# Reading an antibody interface on bS6, one change at a time

The target is small ribosomal subunit protein bS6 from a Chlamydiota bacterium.

Target sequence: MSKQQRVRLYEGMYILKSTLGEEAHQKALERIFGIITAQGGEVKKLFDMGRRRLAYEIKENREGHYILIFFEAPSSGLIEINRENGFHEDLLRSMIITAEVVPEEISFKQLVQV

Starting antibody, heavy and light variable domains, each numbered sequentially along its own chain: VH: QVQLQQSRAELARPGASVKMSCKASGYTLDLGLLQWVKQRPGQALEWIGYITSLIGLTKNNQKFKDKATLTADKSSSTAYMQLSSLTSDDSAVYYCARRRRRLGYWGQGTTLTVSS VL: DIVLTQSPAILSVTPGDSVSLSCRASQSVKSILHWYQQRSHESPRLLITYASNLASGIPSRFSGNGSGTDFTLNINSVETEDFGMYFCQQLPGSSWTFGGGTKLEIK

This is the structural model for those sequences.
């Protein structure tokens, strides 16, 4: 019996280096999107949450640029997405969970300070 | 009814540029992740690139990086492809296509004829 | 770029026959491979997503299987409207390349 790919909605918190110039930041985003699209996924919405202090130092950074991305992807693709995110040198951290809806707005209180 | 409607056929001279459009219509279809595809008469489909209409991020087939420029206007639900420095090899039908999950949408195609 | 090789290039059959179309990738695309049908003078139409998921509105006589590098599109009991071109497309590569196509024609 052929395995059917189930596409689901995910919410990913992405923390980029806050020291990137505008062009480098754009390229870092392009890579994040490309990692998702390589699994047949699609970004649905992006919230730029700005610079924030990290709870602890990551890759010699004490501050990060927080971006919340809602995307669809097959569940089987999450392993590869997480793996490729780990190779992204400008991405300090990412954390992906399932989501029920794509919200219209996001406030800092809803994000529960990551 | 959800559809991708493409602009009319184009006739152009070598060395010119053309800009063709792809408009999403219907209540639930956004442009989303939209790909562009070339097909010369009697030949296979050839991927040009995609655009993420949400923020205008693109990815191009290296073959087309200096040939095709992809843009989108989210407010009008319209994507555009500009082809530059036209030659006879650019004569083809060009499709836009959108897939979300198991739903697939293709435009009707825009025919480009490049002749002297 | 990942190259997709479709075979046979032409497949001549009689309505009612069951057929299999092959798509082989030059490197693994896992299951991220889609199939399209294109009838004469028409736009392509999505048939199969992720190697085996039937697209919305597609008859159950179509099915797909495979993973990695070897993929098959099956048509049980070909109907007259099934004649045309069939293409596979992969997404994991740097370009979302298509195969060269298989023409399904009446014998």
């Amino acid at each position: 019996m052929s395995k059917q790919q189930r596409v689901r909605l995910y919410e990913g918190m992405y923390i980029l280096k806050s020291t990137l110039g505008e062009e480098a930041h754009q390229k870092a985003l392009e890579r994040i999107f490309g990692i998702i699209t390589a699994q047949g996924g699609e970004v649905k919405k992006l919230f730029d949450m700005g610079r924030r202090r990290l709870a602890y130092e990551i890759k010699e950074n004490r501050e990060g640029h927080y971006i919340l991305i809602f995307f669809e992807a097959p569940s089987s693709g999450l392993i590869e997405i997480n793996r490729e995110n780990g190779f992204h040198e400008d991405l300090l951290r990412s954390m992906i969970i399932t989501a029920e809806v794509v919200p219209e707005e996001i406030s800092f209180k809803q994000l529960v300070q990551v | 009814q959800v559809q991708l409607q493409q602009s009319r056929a184009e006739l152009a001279r070598p060395g010119a540029s053309v800009k063709m459009s792809c408009k999403a219509s219907g209540y639930t279809l956004d442009l989303g992740l939209l790909q562009w595809v070339k097909q010369r008469p009697g030949q296979a489909l050839e991927w040009i690139g995609y655009i993420t209409s949400l923020i205008g991020l693109t990815k191009n087939n290296q073959k087309f990086k200096d040939k095709a420029t992809l843009t989108a206007d989210k407010s009008s639900s319209t994507a555009y492809m500009q082809l530059s420095s036209l030659t006879s090899d650019d004569s083809a039908v060009y499709y836009c296509a959108r897939r979300r999950r198991r739903l697939g949408y293709w435009g009707q195609g825009t025919t480009l004829t490049v002749s002297s | 770029d990942i190259v997709l090789t479709q075979s046979p290039a032409i497949l001549s059959v009689t309505p009612g026959d069951s057929v299999s179309l092959s798509c082989r990738a030059s490197q693994s695309v896992k299951s991220i491979l889609h199939w399209y049908q294109q009838r004469s003078h028409e736009s392509p139409r999505l048939l199969i997503t992720y190697a085996s998921n039937l697209a919305s509105g597609i008859p159950s006589r179509f099915s797909g299987n495979g993973s990695g590098t070897d993929f098959t599109l099956n048509i049980n009991s070909v109907e007259t409207e099934d004649f045309g071109m069939y293409f596979c497309q992969q997404l994991p590569g740097s370009s979302w390349t298509f195969g060269g196509g298989t023409k399904l024609e009446i014998k």

No laboratory binding measurements inform what follows: the structures and the outcomes alike are computed predictions.

## Heavy R101W

How does the heavy R101W design stack up against the parent sequence on predicted binding? Far behind it, so the parent stays as it is. Heavy R101 sits in CDR-H3, the third heavy-chain loop. In the parent, its side chain hydrogen-bonds to the backbone of target V7, packs against V7 and forms a salt bridge with target E72. With W101, the modelling settles on no trustworthy pose, so there are no new contacts to compare. A likely reason is charge: tryptophan is large and aromatic, but it has no positive charge to offer E72.

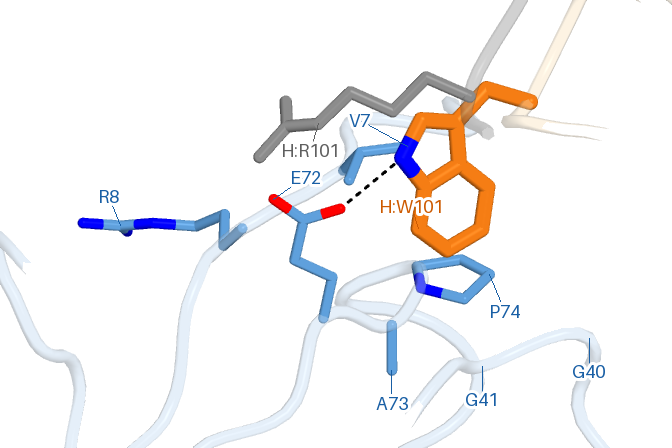
Heavy R101W near target V7, G40 and E72, with the old side chain in gray, the new one in orange and the target's residues in blue. These views use one predicted model apiece and draw its polar contacts as dashes; the discussion ignores those that don't recur across predictions.

## Heavy R100D

Does predicted binding survive heavy R100D intact? Yes, and it improves, so this design becomes the parent sequence. The change is next door in CDR-H3, and it reverses the charge. Heavy R100 forms a salt bridge with target E72 while sitting close to the like-charged K44. Heavy D100 does the opposite, pairing with K44 and sitting close to the like-charged E72. One attraction and one repulsion remain, so the swap alone doesn't settle the matter. A plausible inference is that a negative charge eases the crowding around K44, which also has heavy R98 nearby. Contacts shift elsewhere too: heavy L54 now packs on F33 and V43, and heavy I55 on L29, while heavy Y50 loses T37, heavy T52 loses F33 and heavy R99 loses its hydrogen bond to the backbone of G40.

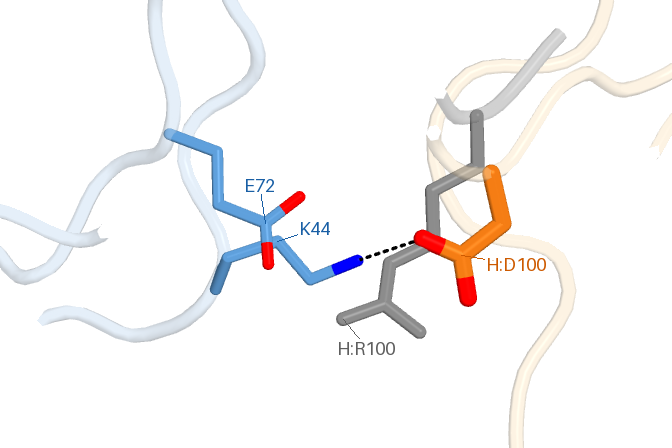
Heavy R100D beside target K44 and E72.

## Heavy L57F

Will heavy L57F let the binder engage the target more strongly? No, less strongly, according to the prediction, and the parent is kept. Heavy L57 lies in CDR-H2, where it packs on E30 and F33 of a target helix. Phenylalanine packs on the same two residues. The one listed loss is on the other chain, where light I32 no longer packs on target G40. These contacts don't really explain the drop; all they show is that a larger, aromatic side chain gains no new partner here.

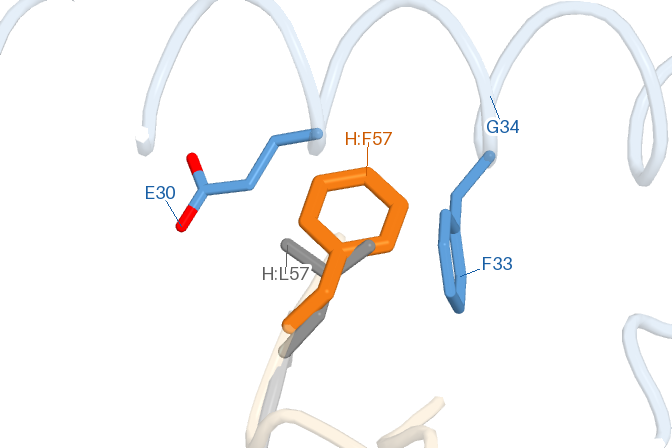
Heavy L57F facing target E30 and F33.

## Light Y50L

How does the light Y50L design compare with the parent sequence on expected binding? Behind it, and it is not carried forward. Light Y50, in CDR-L2, packs on target Q5, V7, G40 and P74, and its side chain hydrogen-bonds to the backbone of G40. Leucine keeps only Q5 and P74. Light K30 also loses a hydrogen bond to Q39, and heavy D100 comes close to the like-charged E42, though heavy T52 regains its packing on F33. The simplest inference is size: leucine is smaller than tyrosine and covers less of this surface.

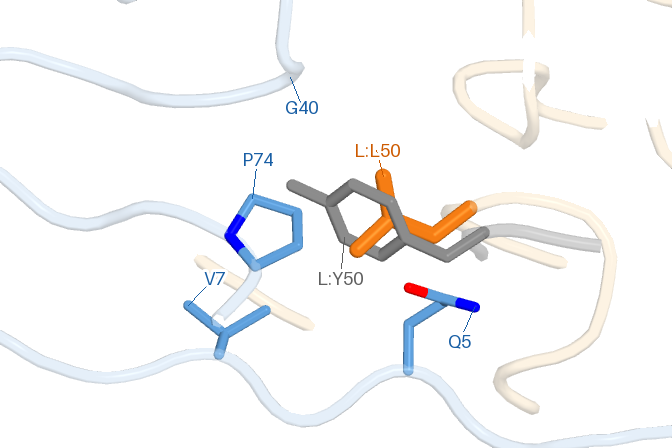
Light Y50L over target Q5, V7, G40 and P74.

## Light P92G

Does predicted binding come through light P92G intact? Yes, and it improves, so the parent sequence now carries this change as well. Light P92 is in CDR-L3 and makes only slight contact with target A38. Glycine, which has no side chain beyond a hydrogen, makes equally slight contact. The one listed gain lies elsewhere, with heavy Y50 packing on T37 again. That is a thin basis for an explanation, and the contacts leave the improvement largely unaccounted for.

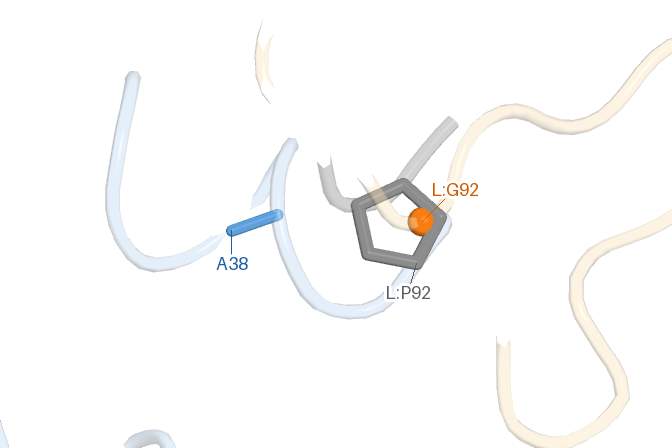
Light P92G near target A38.

## Heavy I55M

Will heavy I55M let the binder engage the target more strongly? No, far less strongly by prediction, and the parent stands. Heavy I55, in CDR-H2, packs on L29, E30 and F33 of the target helix, while its backbone hydrogen-bonds to Q26. Methionine still packs on L29 and F33 but loses E30 and the hydrogen bond. Nearby, heavy L54 trades V43 for L46, and heavy Y50 loses T37. Both side chains are hydrophobic, so greasiness alone is not enough; perhaps the longer methionine simply fits this spot less well.

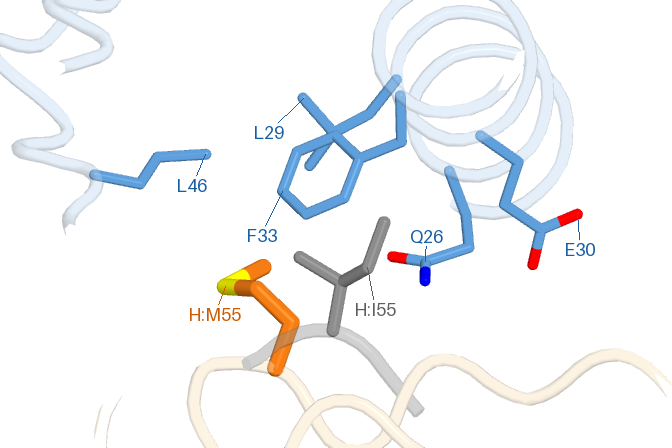
Heavy I55M against target Q26, L29, E30, F33 and L46.

## Light L91A

How does the light L91A design measure up to the parent sequence on modelled binding? Roughly level, so the parent is unchanged. Light L91, in CDR-L3, only grazes target T37, and alanine does the same. Trimming a side chain should cost little where it was hardly touching the target, and that is probably the case here.

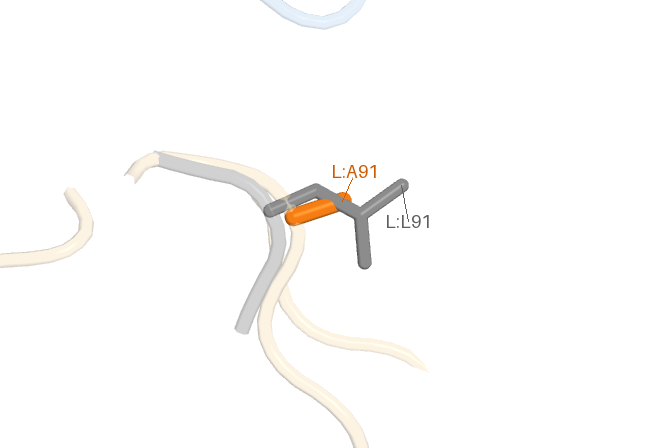
Light L91A, with no target residue close enough to be drawn.

## Heavy L57F, on the current parent

Does predicted binding survive heavy L57F intact, now that light G92 is in place? Yes, intact, though with no gain, so the parent keeps L57. In this parent, heavy L57 packs on target E30 alone, and phenylalanine does likewise. An unchanged contact fits an unchanged outcome. The same change looked worse on the previous parent, a reminder that a prediction for one residue depends on the sequence around it.

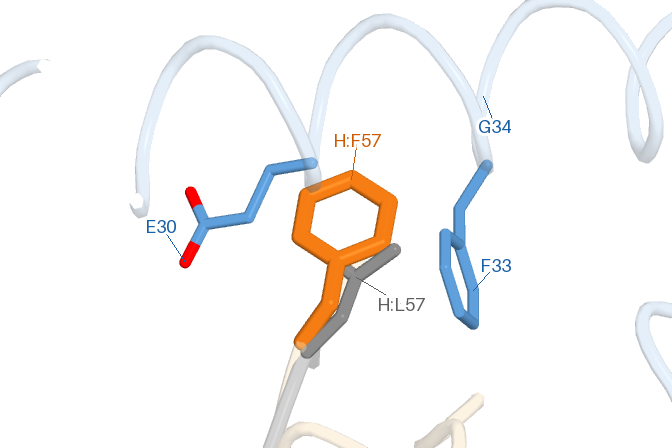
Heavy L57F in the current parent, near target E30 and F33.

## Light Y50F

Will light Y50F let the binder engage the target more strongly? No, about as strongly, the prediction says, and the parent stays. Phenylalanine is tyrosine without its hydroxyl. The hydrogen bond to the backbone of target G40 disappears, while the packing on Q5, V7, G40 and P74 is all retained. The inference is that this position depends more on the aromatic ring's packing than on the hydrogen bond.

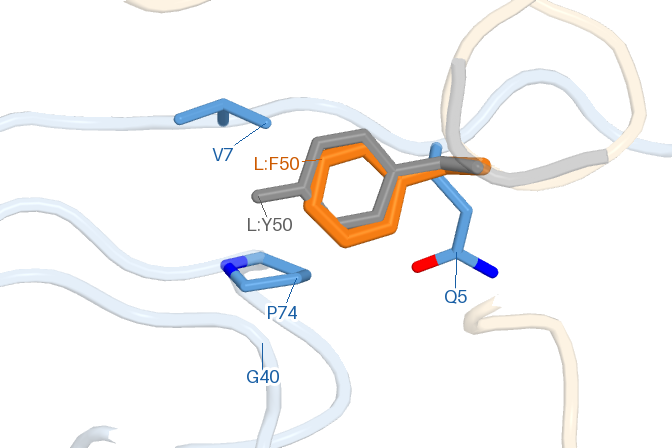
Light Y50F over target Q5, V7, G40 and P74.

## Light K30A

How does the light K30A design stack up against the parent sequence on expected binding? Far behind it, and it is set aside. Light K30 sits in CDR-L1, where it hydrogen-bonds to target Q39. In the starting design it formed a salt bridge with E80 instead. With alanine, the modelling gives no reliable pose, so the new contacts can't be read. Alanine's short, nonpolar side chain can make neither interaction, which may be why the change is so costly.

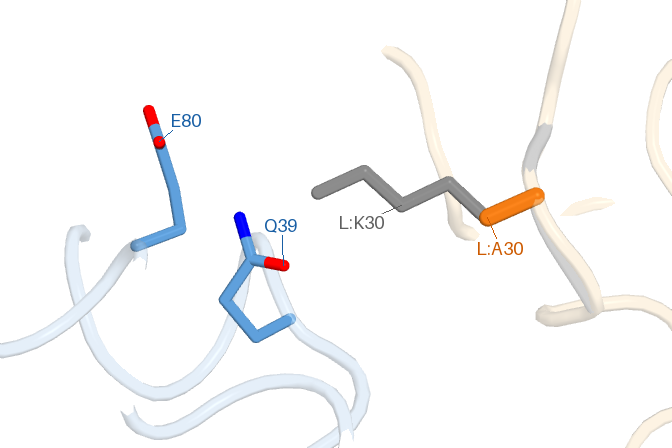
Light K30A, laid onto the earlier design's pose, near target Q39 and E80.

## Light Y50W

Does predicted binding survive light Y50W intact? No, it weakens, and the parent keeps its tyrosine. Tryptophan is aromatic too, and it packs on the same four target residues: Q5, V7, G40 and P74. It loses the hydrogen bond to the backbone of G40, but phenylalanine lost that as well at no predicted cost. Size is the likelier reason, since tryptophan may be too bulky to sit comfortably here.

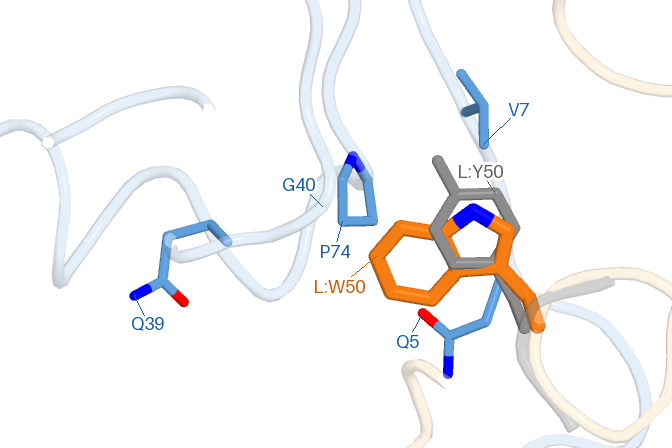
Light Y50W among target Q5, V7, Q39, G40 and P74.

## Light Y50M

Will light Y50M let the binder engage the target more strongly? No, far less strongly by prediction, so the parent is retained. Tyrosine's packing on Q5, V7, G40 and P74 has no readable counterpart, because the model offers no dependable pose for methionine. Methionine is hydrophobic but has no ring. Together with the leucine result, this suggests that a greasy side chain is a poor substitute for an aromatic one at this position.

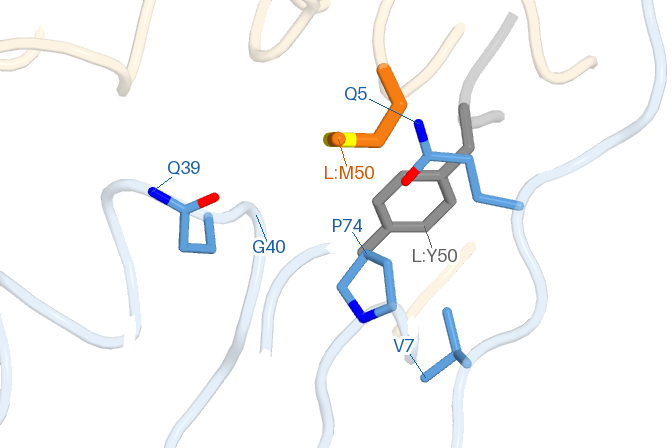
Light Y50M near target Q5, V7, Q39, G40 and P74.

## Heavy R101L

How does the heavy R101L design compare with the parent sequence on predicted binding? Behind it, and the arginine stays. Heavy R101 packs on target V7 and E72, hydrogen-bonds to the backbone of V7 and forms a salt bridge with E72. Leucine keeps the packing but loses both polar interactions. As with tryptophan, the missing positive charge opposite E72 is the probable reason, although the predicted loss is smaller this time.

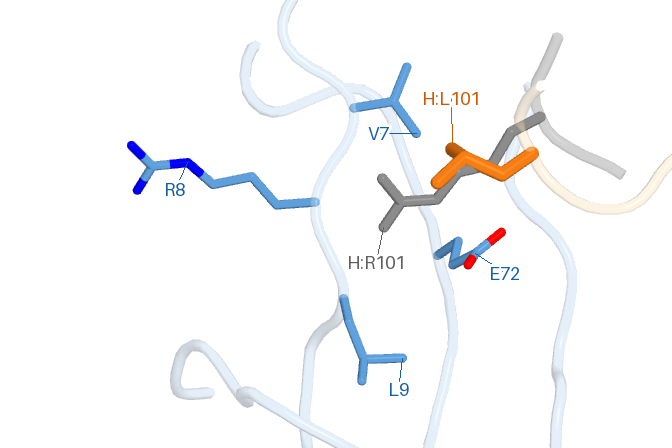
Heavy R101L beside target V7 and E72.

## Light Y50N

Does predicted binding withstand light Y50N? No, it weakens by a large margin, and the parent is unchanged. Asparagine is small and polar, and the modelling again finds no pose to rely on. It could in principle form hydrogen bonds, but it has no ring to cover Q5, V7, G40 and P74. That lost coverage is the likely problem.

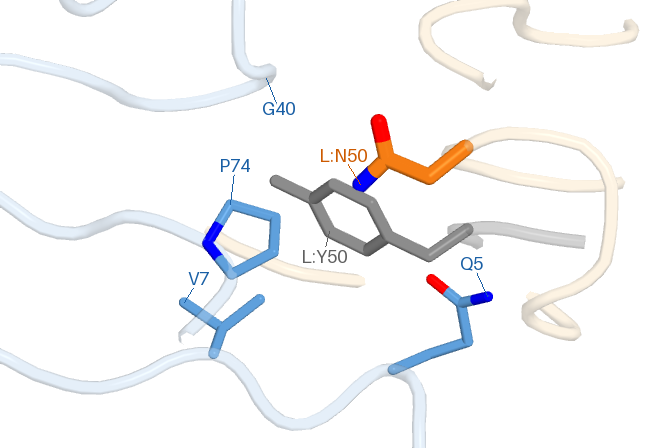
Light Y50N near target Q5, V7, G40 and P74.

## Heavy I55K

Will heavy I55K let the binder engage the target more strongly? No, far less strongly, on the computed evidence, and the parent remains. Isoleucine's packing on L29, E30 and F33 goes, as does the backbone hydrogen bond to Q26. Lysine packs on L46 instead, and heavy Y50 loses T37. A charged side chain is probably a poor match for a spot lined by L29 and F33. Target E30 is nearby, yet no salt bridge to it appears.

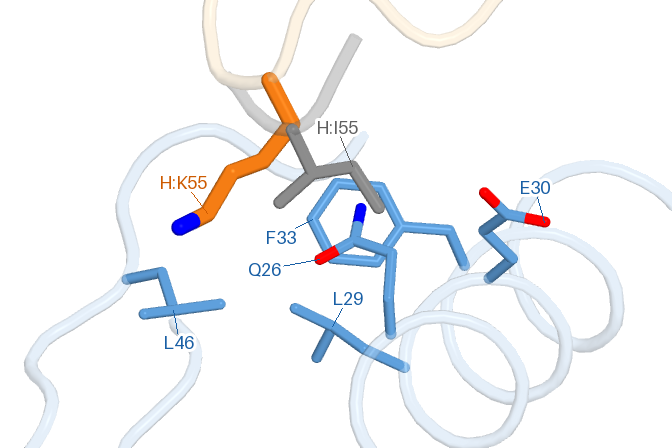
Heavy I55K near target Q26, L29, E30, F33 and L46.

## Heavy Y50R

How does the heavy Y50R design stack up against the parent sequence on modelled binding? Roughly level, so the parent stays. Heavy Y50, in CDR-H2, packs on target T37 and nothing else. Arginine merely brushes T37, and heavy I55 loses its packing on L29. With a single modest contact at stake, there is probably little here to lose.

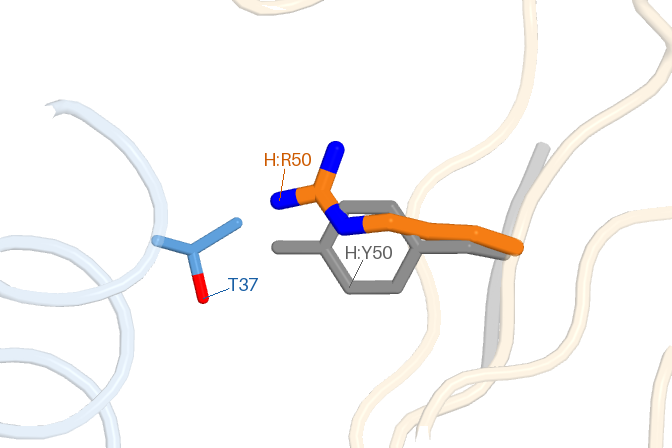
Heavy Y50R near target T37.

## Light S31E

Does predicted binding survive light S31E intact? Yes, intact, but it is no better, and the parent goes forward as it was. Light S31, in CDR-L1, packs on target Q5, and glutamate does the same. The added negative charge finds no charged partner on the target, which fits the flat result.

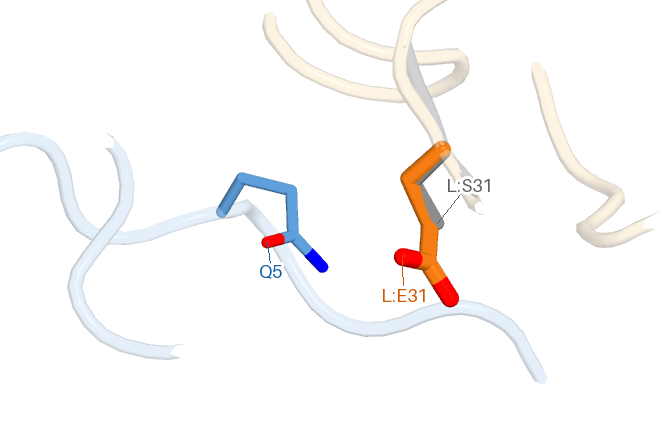
Light S31E against target Q5.

## Heavy D100E

Will heavy D100E let the binder engage the target more strongly? No, about as strongly, by prediction, and the parent keeps D100. Glutamate has the same charge on a slightly longer side chain. It holds the salt bridge with target K44 and is no longer listed close to the like-charged E72. The shared negative charge probably explains why the two are so alike.

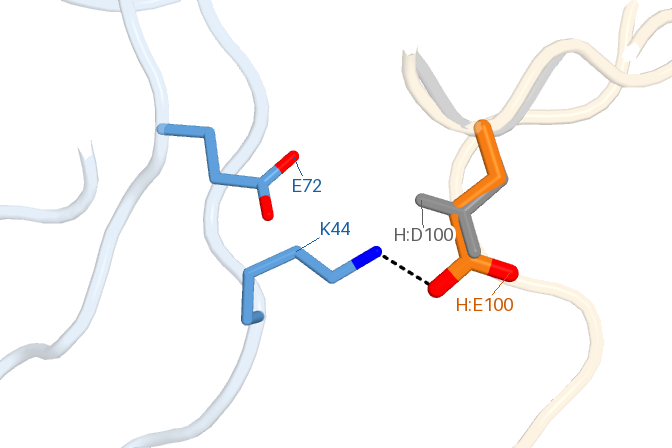
Heavy D100E beside target K44 and E72.

## The best design and what this target wants

The best design is the starting antibody with heavy R100D + light P92G, and it is predicted to bind far better than the start.

Best design, heavy and light variable domains: VH: QVQLQQSRAELARPGASVKMSCKASGYTLDLGLLQWVKQRPGQALEWIGYITSLIGLTKNNQKFKDKATLTADKSSSTAYMQLSSLTSDDSAVYYCARRDRRLGYWGQGTTLTVSS VL: DIVLTQSPAILSVTPGDSVSLSCRASQSVKSILHWYQQRSHESPRLLITYASNLASGIPSRFSGNGSGTDFTLNINSVETEDFGMYFCQQLGGSSWTFGGGTKLEIK

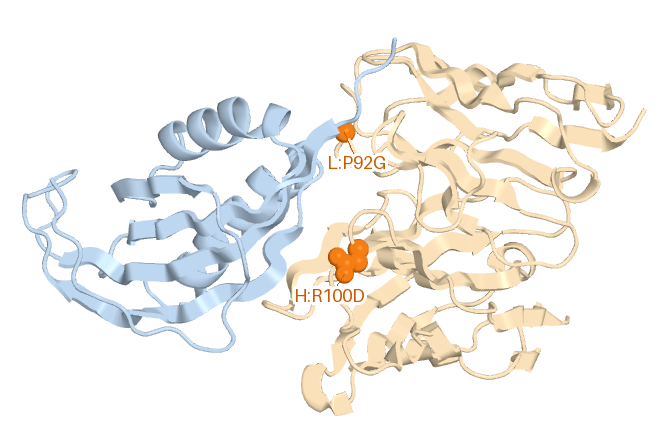
The whole final complex, with the target in pale blue, the binder in pale orange and the side chains that differ from the start shown as orange spheres.

At this site on bS6, the predictions favor matching charges in CDR-H3. Heavy 101 does best with a positive side chain facing target E72: leucine is worse there and tryptophan far worse. Next to it, heavy 100 does best with a negative side chain facing K44, where aspartate and glutamate are about equal and both pair with that lysine.

Heavy 55 favors isoleucine against L29, E30 and F33. Methionine and lysine both fare far worse, so the position seems to need a particular hydrophobic shape, not just any long side chain.

Light 50 favors a flat aromatic ring of moderate size over Q5, V7, G40 and P74. Tyrosine and phenylalanine are level, tryptophan appears too large, and leucine, methionine and asparagine, which have no ring, all lose out. Light 30 favors lysine over alanine, though that rests on one comparison.

Other positions look more forgiving. Heavy 50, light 31 and light 91 each accept the one change tried. Heavy 57 gains nothing from phenylalanine, which is worse on one parent and level on the next. Light 92 favors glycine over proline for reasons the contacts don't reveal.

What to avoid, then, is removing the positive charge near E72, placing a charge against the L29 and F33 patch, or giving up the ring at light 50.